# Mutating a nanobody against an ABM domain protein

The surface covered by this nanobody lies where helices meet β-strands and a connecting loop on an ABM domain-containing protein from Bacteroidota. It mixes aromatic and small nonpolar side chains with asparagines and charged residues. All structures and binding changes described here came from a computer model's assessment of each variant, and none was measured.

Target sequence: MIIRIVKMGFLPDQIDAFLENFEQNKEKIRNFEGCSHLKLLRDTHQTNQFFTYSHWESEEHLNNYRNSALFKGVWANTKNKFSQRPEAWSVIEA

Starting nanobody: QVQLQESGGGLVQAGGSLRLSCTTSGFLSRNDEMSWFRQAPGEEREFVGAINYSGDDTDYADSVKGRFTISRDNAKNTFYLQMNSLKTEDTAVYYCARFNPYLTGSDLAVWGQGTQVTVSS

Structure prediction before any mutation:
């Protein structure tokens, strides 16, 4: 099982649009083959900073998601709202 | 790690035009997407536009549609922003950026040093 964490920072006036886009897609992502968990998290201090936290059965399943039309649409509608450099990690429980 | 260097900034009168260039220090892959962002004094950095690897899919912020054009020359590792009908509101530091969603850590997104564009009335 792979844990995928993505850190994103948005323009304040783009936050509502980002949240709406996530809400529209979260069940599709959660039901994508190999996904077993999905959360959207928000920083308590930098309130324009968010994290997605997801579980994938394998790196291959995560790569299938990244190659999908679903991911490409979500990413296109997300990256144009950034105000900070995004970062991402694929990790396992230590 | 890919490095990005912007050039072509300067002072221009409102209504004028300017072309920015961004040169990459390494090979780009077809998973690399190039973008322009800008940051005015006291504001957050904001999206200007993006272009895919092949150059046939572009996206622009509403504030610049019809005035700005993004293009790329993969053979020269160079990426362009043509800015026409400039307004004083376009005054900012302009950054090029490369996104690759297959990469991890800070390599997911790389930003250049920026080039200053000043539009005077």
């Amino acid at each position: 099982m792979i844990i995928r964490i993505v850190k994103m920072g948005f323009l304040p006036d783009q936050i509502d649009a980002f949240l709406e886009n996530f809400e529209q897609n979260k069940e599709k992502i959660r039901n994508f083959e190999g996904c077993s968990h999905l959360k959207l998290l928000r920083d308590t201090h930098q309130t324009n900073q968010f994290f997605t936290y997801s579980h994938w059965e394998s790196e291959e399943h995560l790569n299938n998601y990244r190659n999908s039309a679903l991911f490409k649409g979500v990413w296109a509608n997300t990256k144009n709202k950034f105000s900070q450099r995004p970062e991402a990690w694929s990790v396992i429980e230590a | 790690q890919v490095q990005l260097q912007e050039s072509g900034g300067g002072l221009v009168q409102a209504g004028g035009s300017l072309r920015l260039s961004c040169t990459t220090s390494g090979f780009l892959s077809r998973n690399d997407e190039m973008s322009w962002f800008r940051q005015a004094p006291g504001e957050e950095r904001e999206f200007v536009g993006a272009i895919n690897y092949s150059g046939d899919d572009t996206d622009y912020a509403d504030s610049v549609k019809g005035r700005f054009t993004i293009s790329r020359d993969n053979a020269k590792n160079t990426f362009y922003l043509q800015m026409n009908s400039l307004k004083t509101e376009d005054t900012a530091v302009y950054y090029c950026a490369r996104f690759n969603p297959y990469l991890t850590g800070s390599d997911l997104a790389v930003w250049g040093q920026g080039t200053q564009v000043t539009v005077s009335s």

Residues are numbered sequentially along each chain, without an antibody numbering scheme. On the target, the helical part of the site included Arg66, Asn67, Phe71, Trp75 and Lys79. A loop carrying Phe82, Arg85 and Pro86 then led into a strand containing Glu87 and Ala88. The nanobody met this surface with its CDR3 loop, CDR1 and part of its framework. Each variant was compared with the template, meaning the best design up to that point, which at first was the starting nanobody.

1. G105R sent computed binding sharply down. The nanobody's Gly105, in CDR3, had formed a backbone-to-backbone hydrogen bond with Ala88 in the target strand. With arginine there, the complex could not be modelled reliably. Glycine has no side chain and allows unusual backbone angles, so a long, charged replacement may have hindered the close approach to the strand.

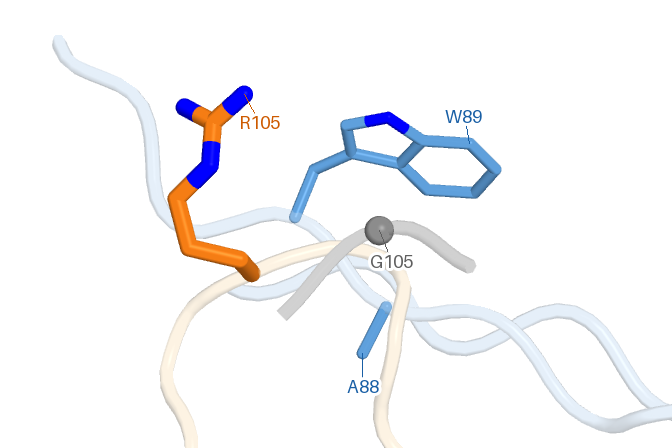
G105R is shown near target Ala88 and Trp89, with the old side chain in gray, the new one in orange and target residues in blue. The close-ups each come from a single predicted structure, whose polar contacts are dashed; the discussion ignores those that don't recur across predictions.

2. With E33A, predicted binding was greatly reduced. Glu33 in CDR1 had made a salt bridge with the target's Lys79 and a hydrogen bond to its Trp75. Alanine's methyl group can provide neither, which is a likely reason for the loss, although the variant's placement was too uncertain to confirm it.

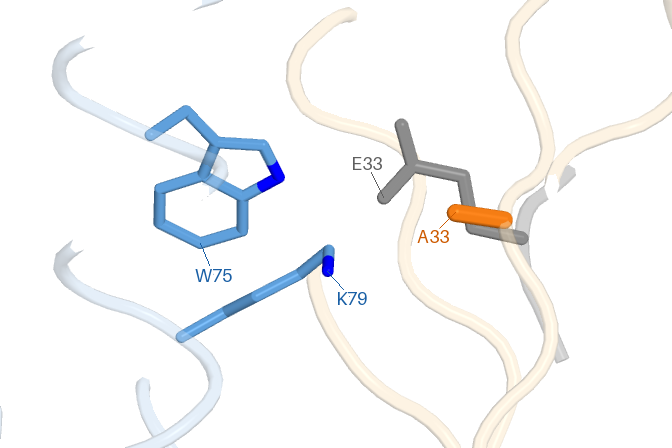
E33A is shown beside target Trp75 and Lys79.

3. A109L came out behind in the prediction. Ala109, near the end of CDR3, had rested against Pro86 in the target loop. Leucine kept the position nonpolar but added a branched side chain that may have fitted poorly. No dependable structure emerged to show where it went.

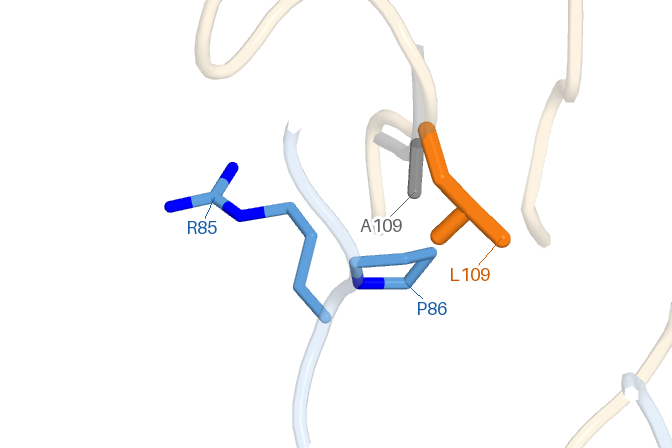
A109L appears with target Arg85 and Pro86.

4. E33V made the modelled interaction much weaker. Valine offers more nonpolar surface than alanine, but it is equally unable to pair with the target's Lys79 or accept a hydrogen bond from Trp75. Its contacts could not be established, yet the result suggested that a little hydrophobic bulk was no substitute for glutamate's reach and charge.

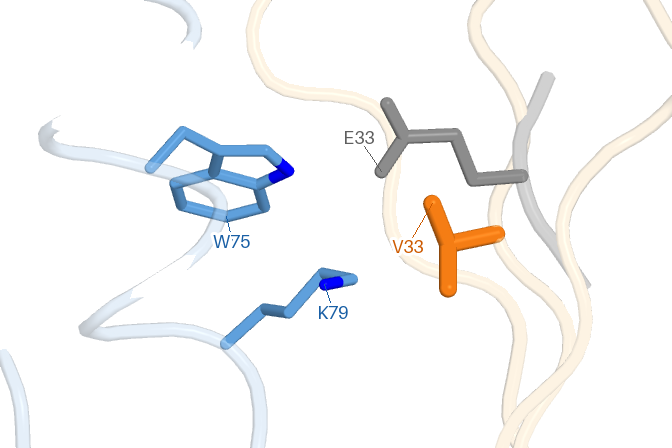
E33V is drawn next to target Trp75 and Lys79.

5. Computed binding fell steeply with A109W. The largest side chain replaced a methyl group that had sat against the target's Pro86, and the prediction no longer settled on a trustworthy arrangement. A rigid indole may have been too much to accommodate beside the target loop.

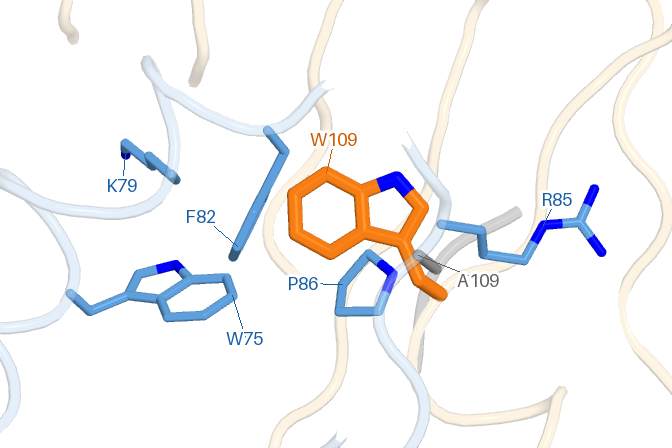
A109W is shown among target Trp75, Lys79, Phe82, Arg85 and Pro86.

6. L108G came out far behind the template in the prediction. Leu108 in CDR3 had lain across the target's Trp75, Pro86, Glu87 and Ala88, spanning helix, loop and strand. The variant gave no reliable picture of the interface. Removing the side chain probably left that junction unfilled, and glycine may also have loosened CDR3.

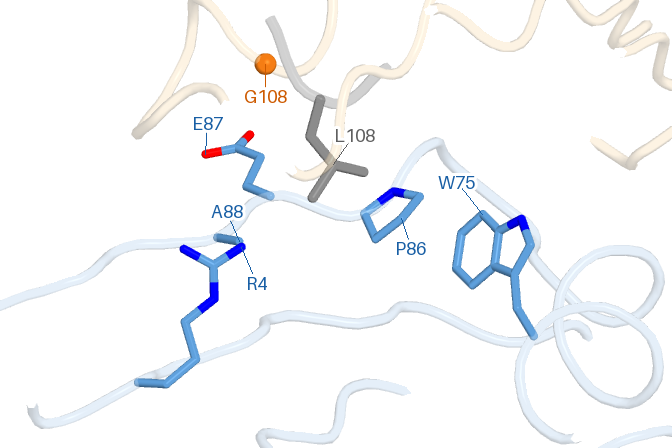
L108G is shown with target Arg4, Trp75, Pro86, Glu87 and Ala88.

7. Y102F improved predicted binding. Tyr102 in CDR3 had leaned on the target's Arg66 and hydrogen-bonded to Asn67. Phenylalanine, which lacks the hydroxyl, gave up that bond and lay against Asn63, Arg66 and Asn67. Even polar side chains offer surfaces for a ring to rest on, and broader contact along the helix apparently outweighed the hydrogen bond. This variant became the template.

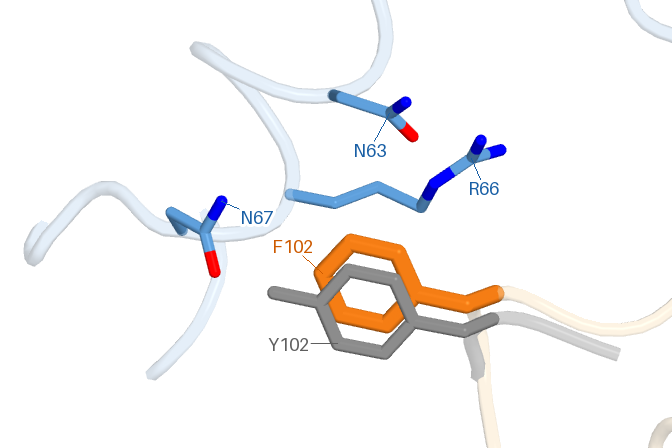
Y102F appears beside target Asn63, Arg66 and Asn67.

8. With L108F, the modelled interaction got stronger. In the current template, Leu108 touched the target's Trp75, Pro86 and Ala88. Phenylalanine kept those partners and also reached Val6 and Glu87, suggesting that a larger, flat side chain filled this mostly nonpolar junction more completely. The mutation was kept, so the template now carried Y102F+L108F.

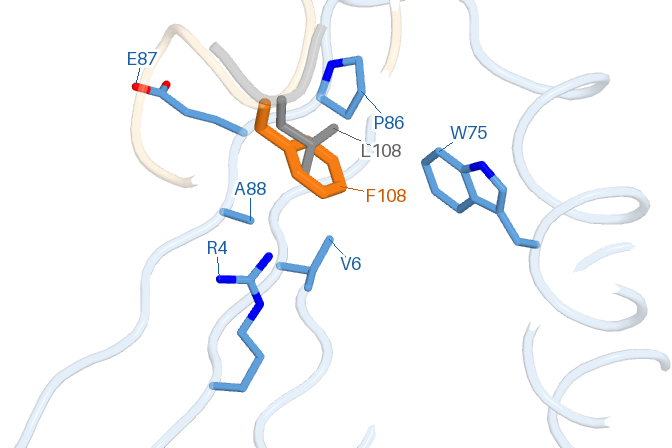
L108F is drawn among target Arg4, Val6, Trp75, Pro86, Glu87 and Ala88.

9. Computed binding went down with G105V. Val105 retained the main-chain hydrogen bond that glycine had made with the target's Ala88, so the contacts did not explain the decline. Taken with the arginine result, it suggested that this part of CDR3 benefited from glycine's small size or backbone freedom.

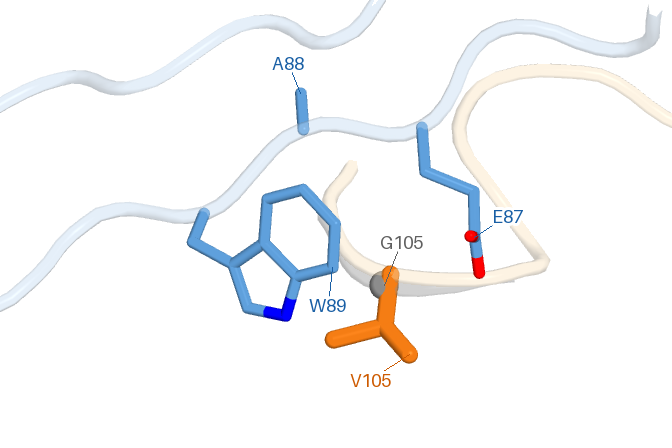
G105V is shown alongside target Glu87, Ala88 and Trp89.

10. F102P greatly reduced predicted binding. The ring's contacts with the target's Asn63, Arg66 and Asn67 gave way to a backbone hydrogen bond to Arg66. Elsewhere, the nanobody's Phe99 gained contact with target Lys79, while its Thr104 lost a hydrogen bond to the backbone of target Ala88. Besides removing aromatic surface, proline may have bent CDR3 enough to disturb its hold on the strand.

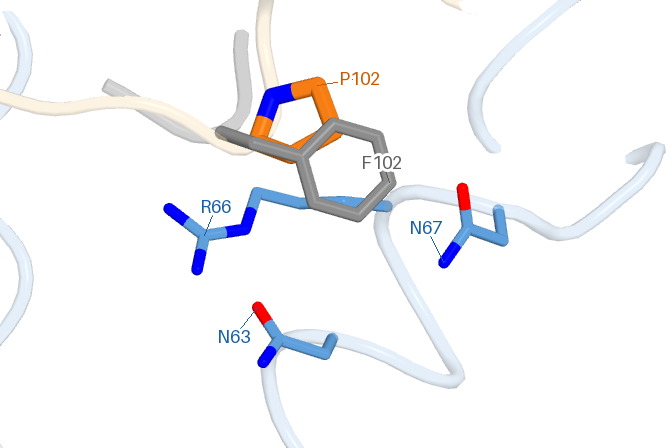
F102P is shown with target Asn63, Arg66 and Asn67.

11. F108W left the modelled interaction far weaker. Tryptophan touched the same target residues as phenylalanine had: Val6, Trp75, Pro86, Glu87 and Ala88. The contacts alone therefore gave no reason for the loss. The bigger indole may have exceeded the available room, since having the same neighbours does not guarantee an equally good fit.

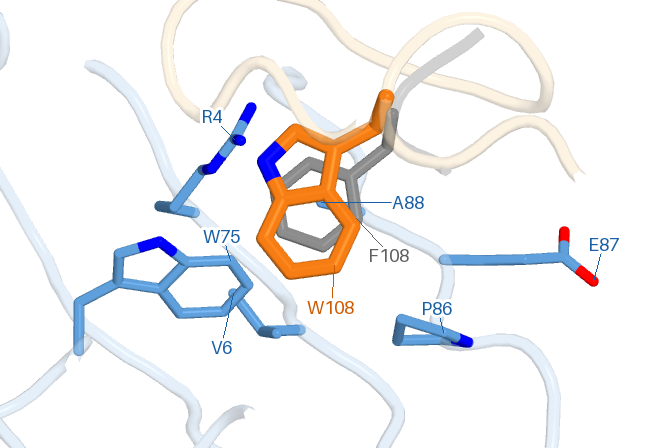
F108W appears among target Arg4, Val6, Trp75, Pro86, Glu87 and Ala88.

12. A109K fell far behind in the prediction. Alanine's small nonpolar contact with the target's Pro86 was exchanged for a long, positively charged side chain whose position could not be determined with confidence. Repulsion from the nearby target Arg85, or the cost of partly burying a charge, could have contributed.

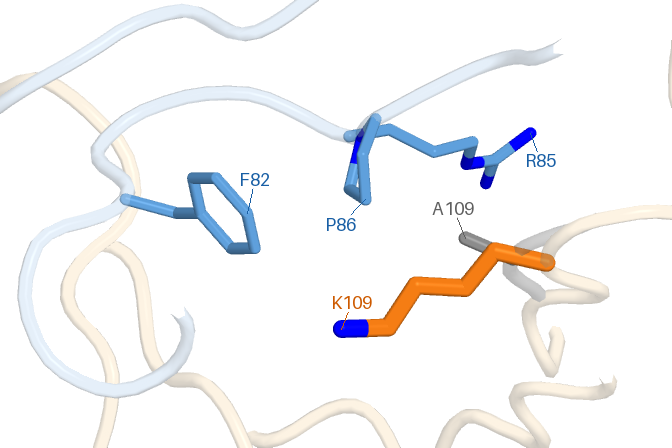
A109K is drawn near target Phe82, Arg85 and Pro86.

13. Predicted binding was reduced by F108I. Isoleucine still met the target's Glu87 and Ala88 but no longer reached Val6, Trp75 or Pro86. The nanobody's Pro101 also lost its backbone hydrogen bond to target Arg66. Being hydrophobic seemed insufficient at position 108, where a shorter side chain branching close to the backbone covered only part of the junction.

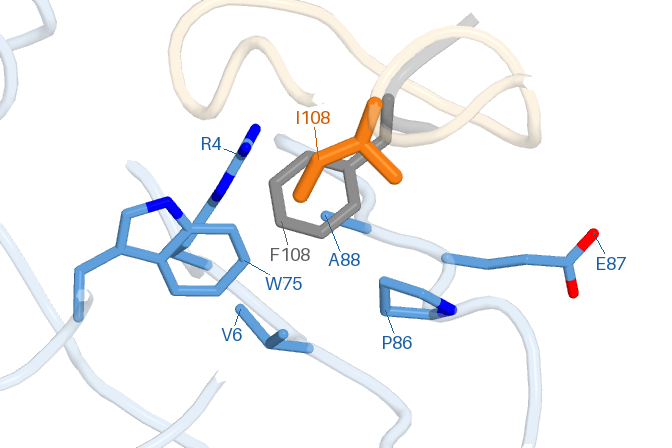
F108I is shown with target Arg4, Val6, Trp75, Pro86, Glu87 and Ala88.

14. F102T brought a large drop in computed binding. Threonine stayed against the target's Arg66 but lost phenylalanine's contacts with Asn63 and Asn67. Although a small polar residue might seem a natural partner for asparagines, this stretch of helix appeared to favor the coverage of a broad ring.

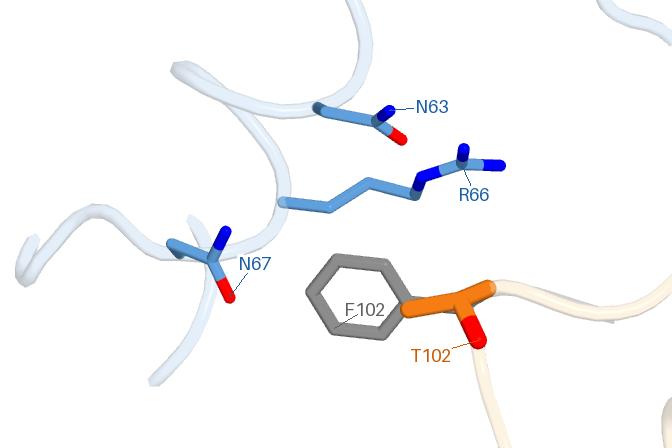
F102T appears next to target Asn63, Arg66 and Asn67.

15. The modelled interaction got weaker with E33Y. In this template, Glu33 still formed its salt bridge with the target's Lys79, though no longer the hydrogen bond to Trp75. Tyrosine lost the bridge and only grazed target Lys72 and Trp75. As with alanine and valine, the missing negative charge was the simplest explanation.

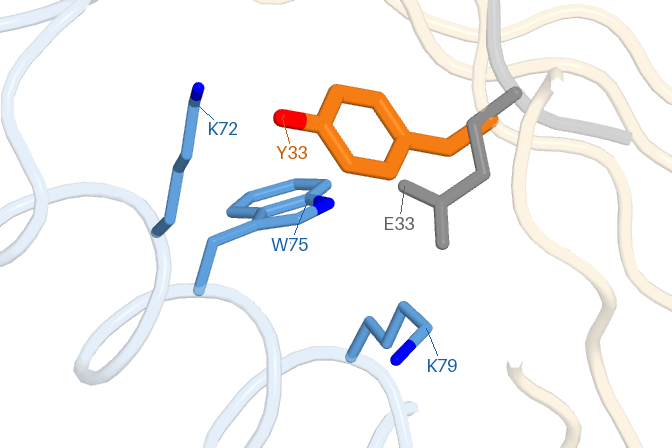
E33Y is shown near target Lys72, Trp75 and Lys79.

16. With F102E, predicted binding was sharply reduced. A glutamate near the target's Arg66 could in principle form a salt bridge, but none appeared. It made only glancing contact with Arg66 and Asn67, where phenylalanine had lain along both and reached Asn63. An opposite charge nearby apparently could not make up for the lost ring.

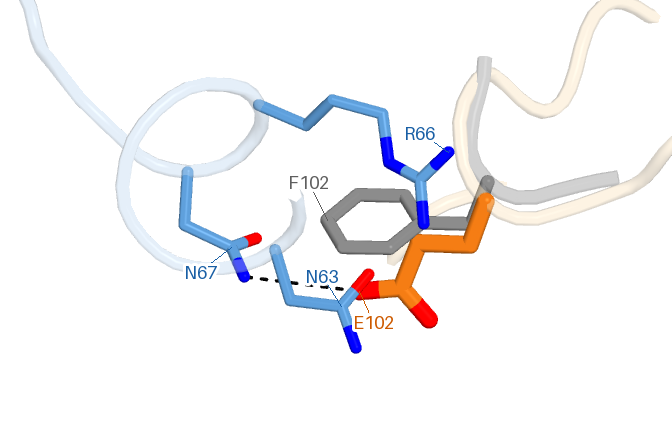
F102E is drawn beside target Asn63, Arg66 and Asn67.

17. F108Q drove computed binding far down. Phenylalanine had occupied the junction lined by the target's Val6, Trp75, Pro86, Glu87 and Ala88, whereas the glutamine variant could not be placed with any certainty. A flexible polar amide was probably ill suited to a site with so much nonpolar surface.

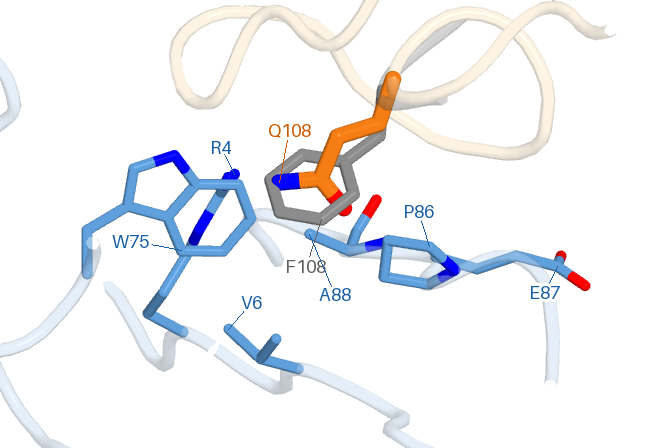
F108Q appears with target Arg4, Val6, Trp75, Pro86, Glu87 and Ala88.

18. A109F left predicted binding essentially unchanged. Phe109 kept alanine's contact with target Pro86, added Trp75 and Arg85, and made a backbone hydrogen bond to Arg85. The nanobody's Phe47 and Ala50 also reached target Lys79. However, its Phe99 traded target Phe82 and Pro86 for Phe71, and its Phe102 lost target Asn67. Gains and losses seemed to cancel, and the template kept alanine. Size alone evidently did not govern this position, although leucine and tryptophan had been tried on an earlier template.

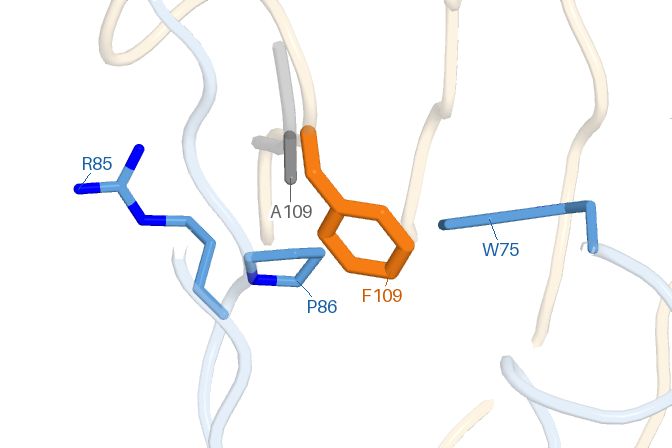
A109F is shown beside target Trp75, Arg85 and Pro86.

19. P101W came out far behind in the prediction. Like Pro101 in CDR3, tryptophan made backbone hydrogen bonds to the target's Arg4 and Arg66 and touched Phe71 and Trp75. It also reached target Val6, while the nanobody's Phe47 and Ala50 gained contact with Lys79. In exchange, the nanobody's Phe108 lost Val6, its Phe102 lost Asn67, and its Leu103 lost a backbone hydrogen bond to Arg4. The indole may have displaced its neighbours, and CDR3 may have missed proline's rigidity.

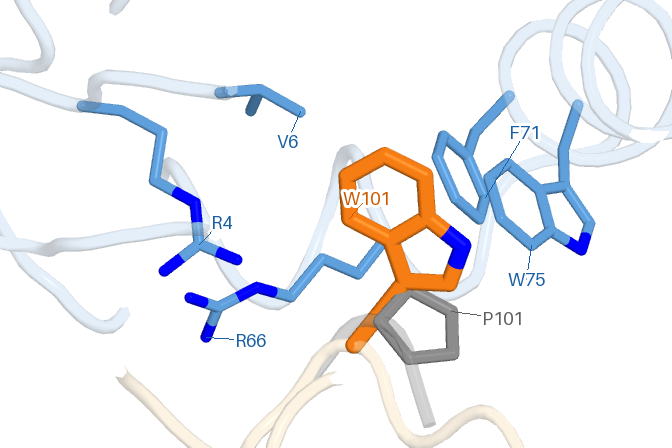
P101W is drawn among target Arg4, Val6, Arg66, Phe71 and Trp75.

The best design overall was Y102F+L108F. Its predicted binding was much improved over the starting nanobody, and its interface was modelled with moderate confidence.

Final nanobody: QVQLQESGGGLVQAGGSLRLSCTTSGFLSRNDEMSWFRQAPGEEREFVGAINYSGDDTDYADSVKGRFTISRDNAKNTFYLQMNSLKTEDTAVYYCARFNPFLTGSDFAVWGQGTQVTVSS

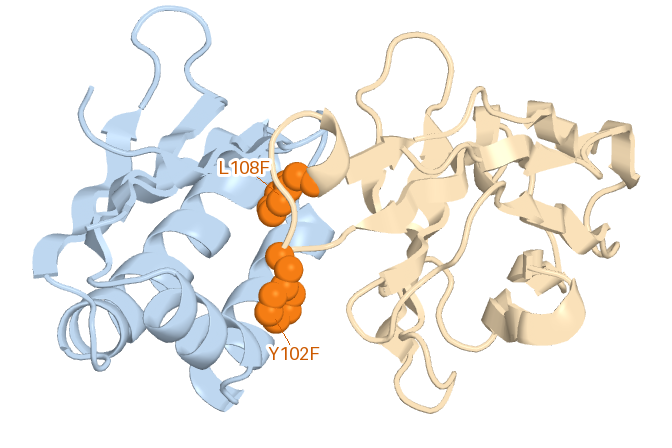
The whole final complex is shown with the target in pale blue, the nanobody in pale orange and the Y102F+L108F side chains as orange spheres.

Against this target, the predictions favored a CDR3 that spanned helix and strand with well-fitted aromatic rings. At nanobody position 108, phenylalanine best suited the junction around target Val6, Trp75, Pro86 and Ala88. Leucine and isoleucine did less well, and glycine, glutamine and the larger tryptophan were strongly disfavored. At position 102, phenylalanine was preferred along target Asn63, Arg66 and Asn67, ahead of tyrosine and far ahead of proline, threonine or glutamate.

Around those rings, the predictions favored keeping the nanobody's Glu33 opposite target Lys79, Gly105 against the backbone of target Ala88, and Pro101 rather than tryptophan beside target Phe71 and Trp75. Alanine sufficed at position 109, where phenylalanine was tolerated but leucine, tryptophan and lysine were not. The nanobody's Phe99, Thr104 and framework contacts also contributed to the modelled interface, but were never varied. The changes to avoid, as computed, were removing the salt bridge, giving position 105 a side chain, replacing either ring with a small or polar residue, and adding bulk that gained contacts at the expense of neighbouring ones.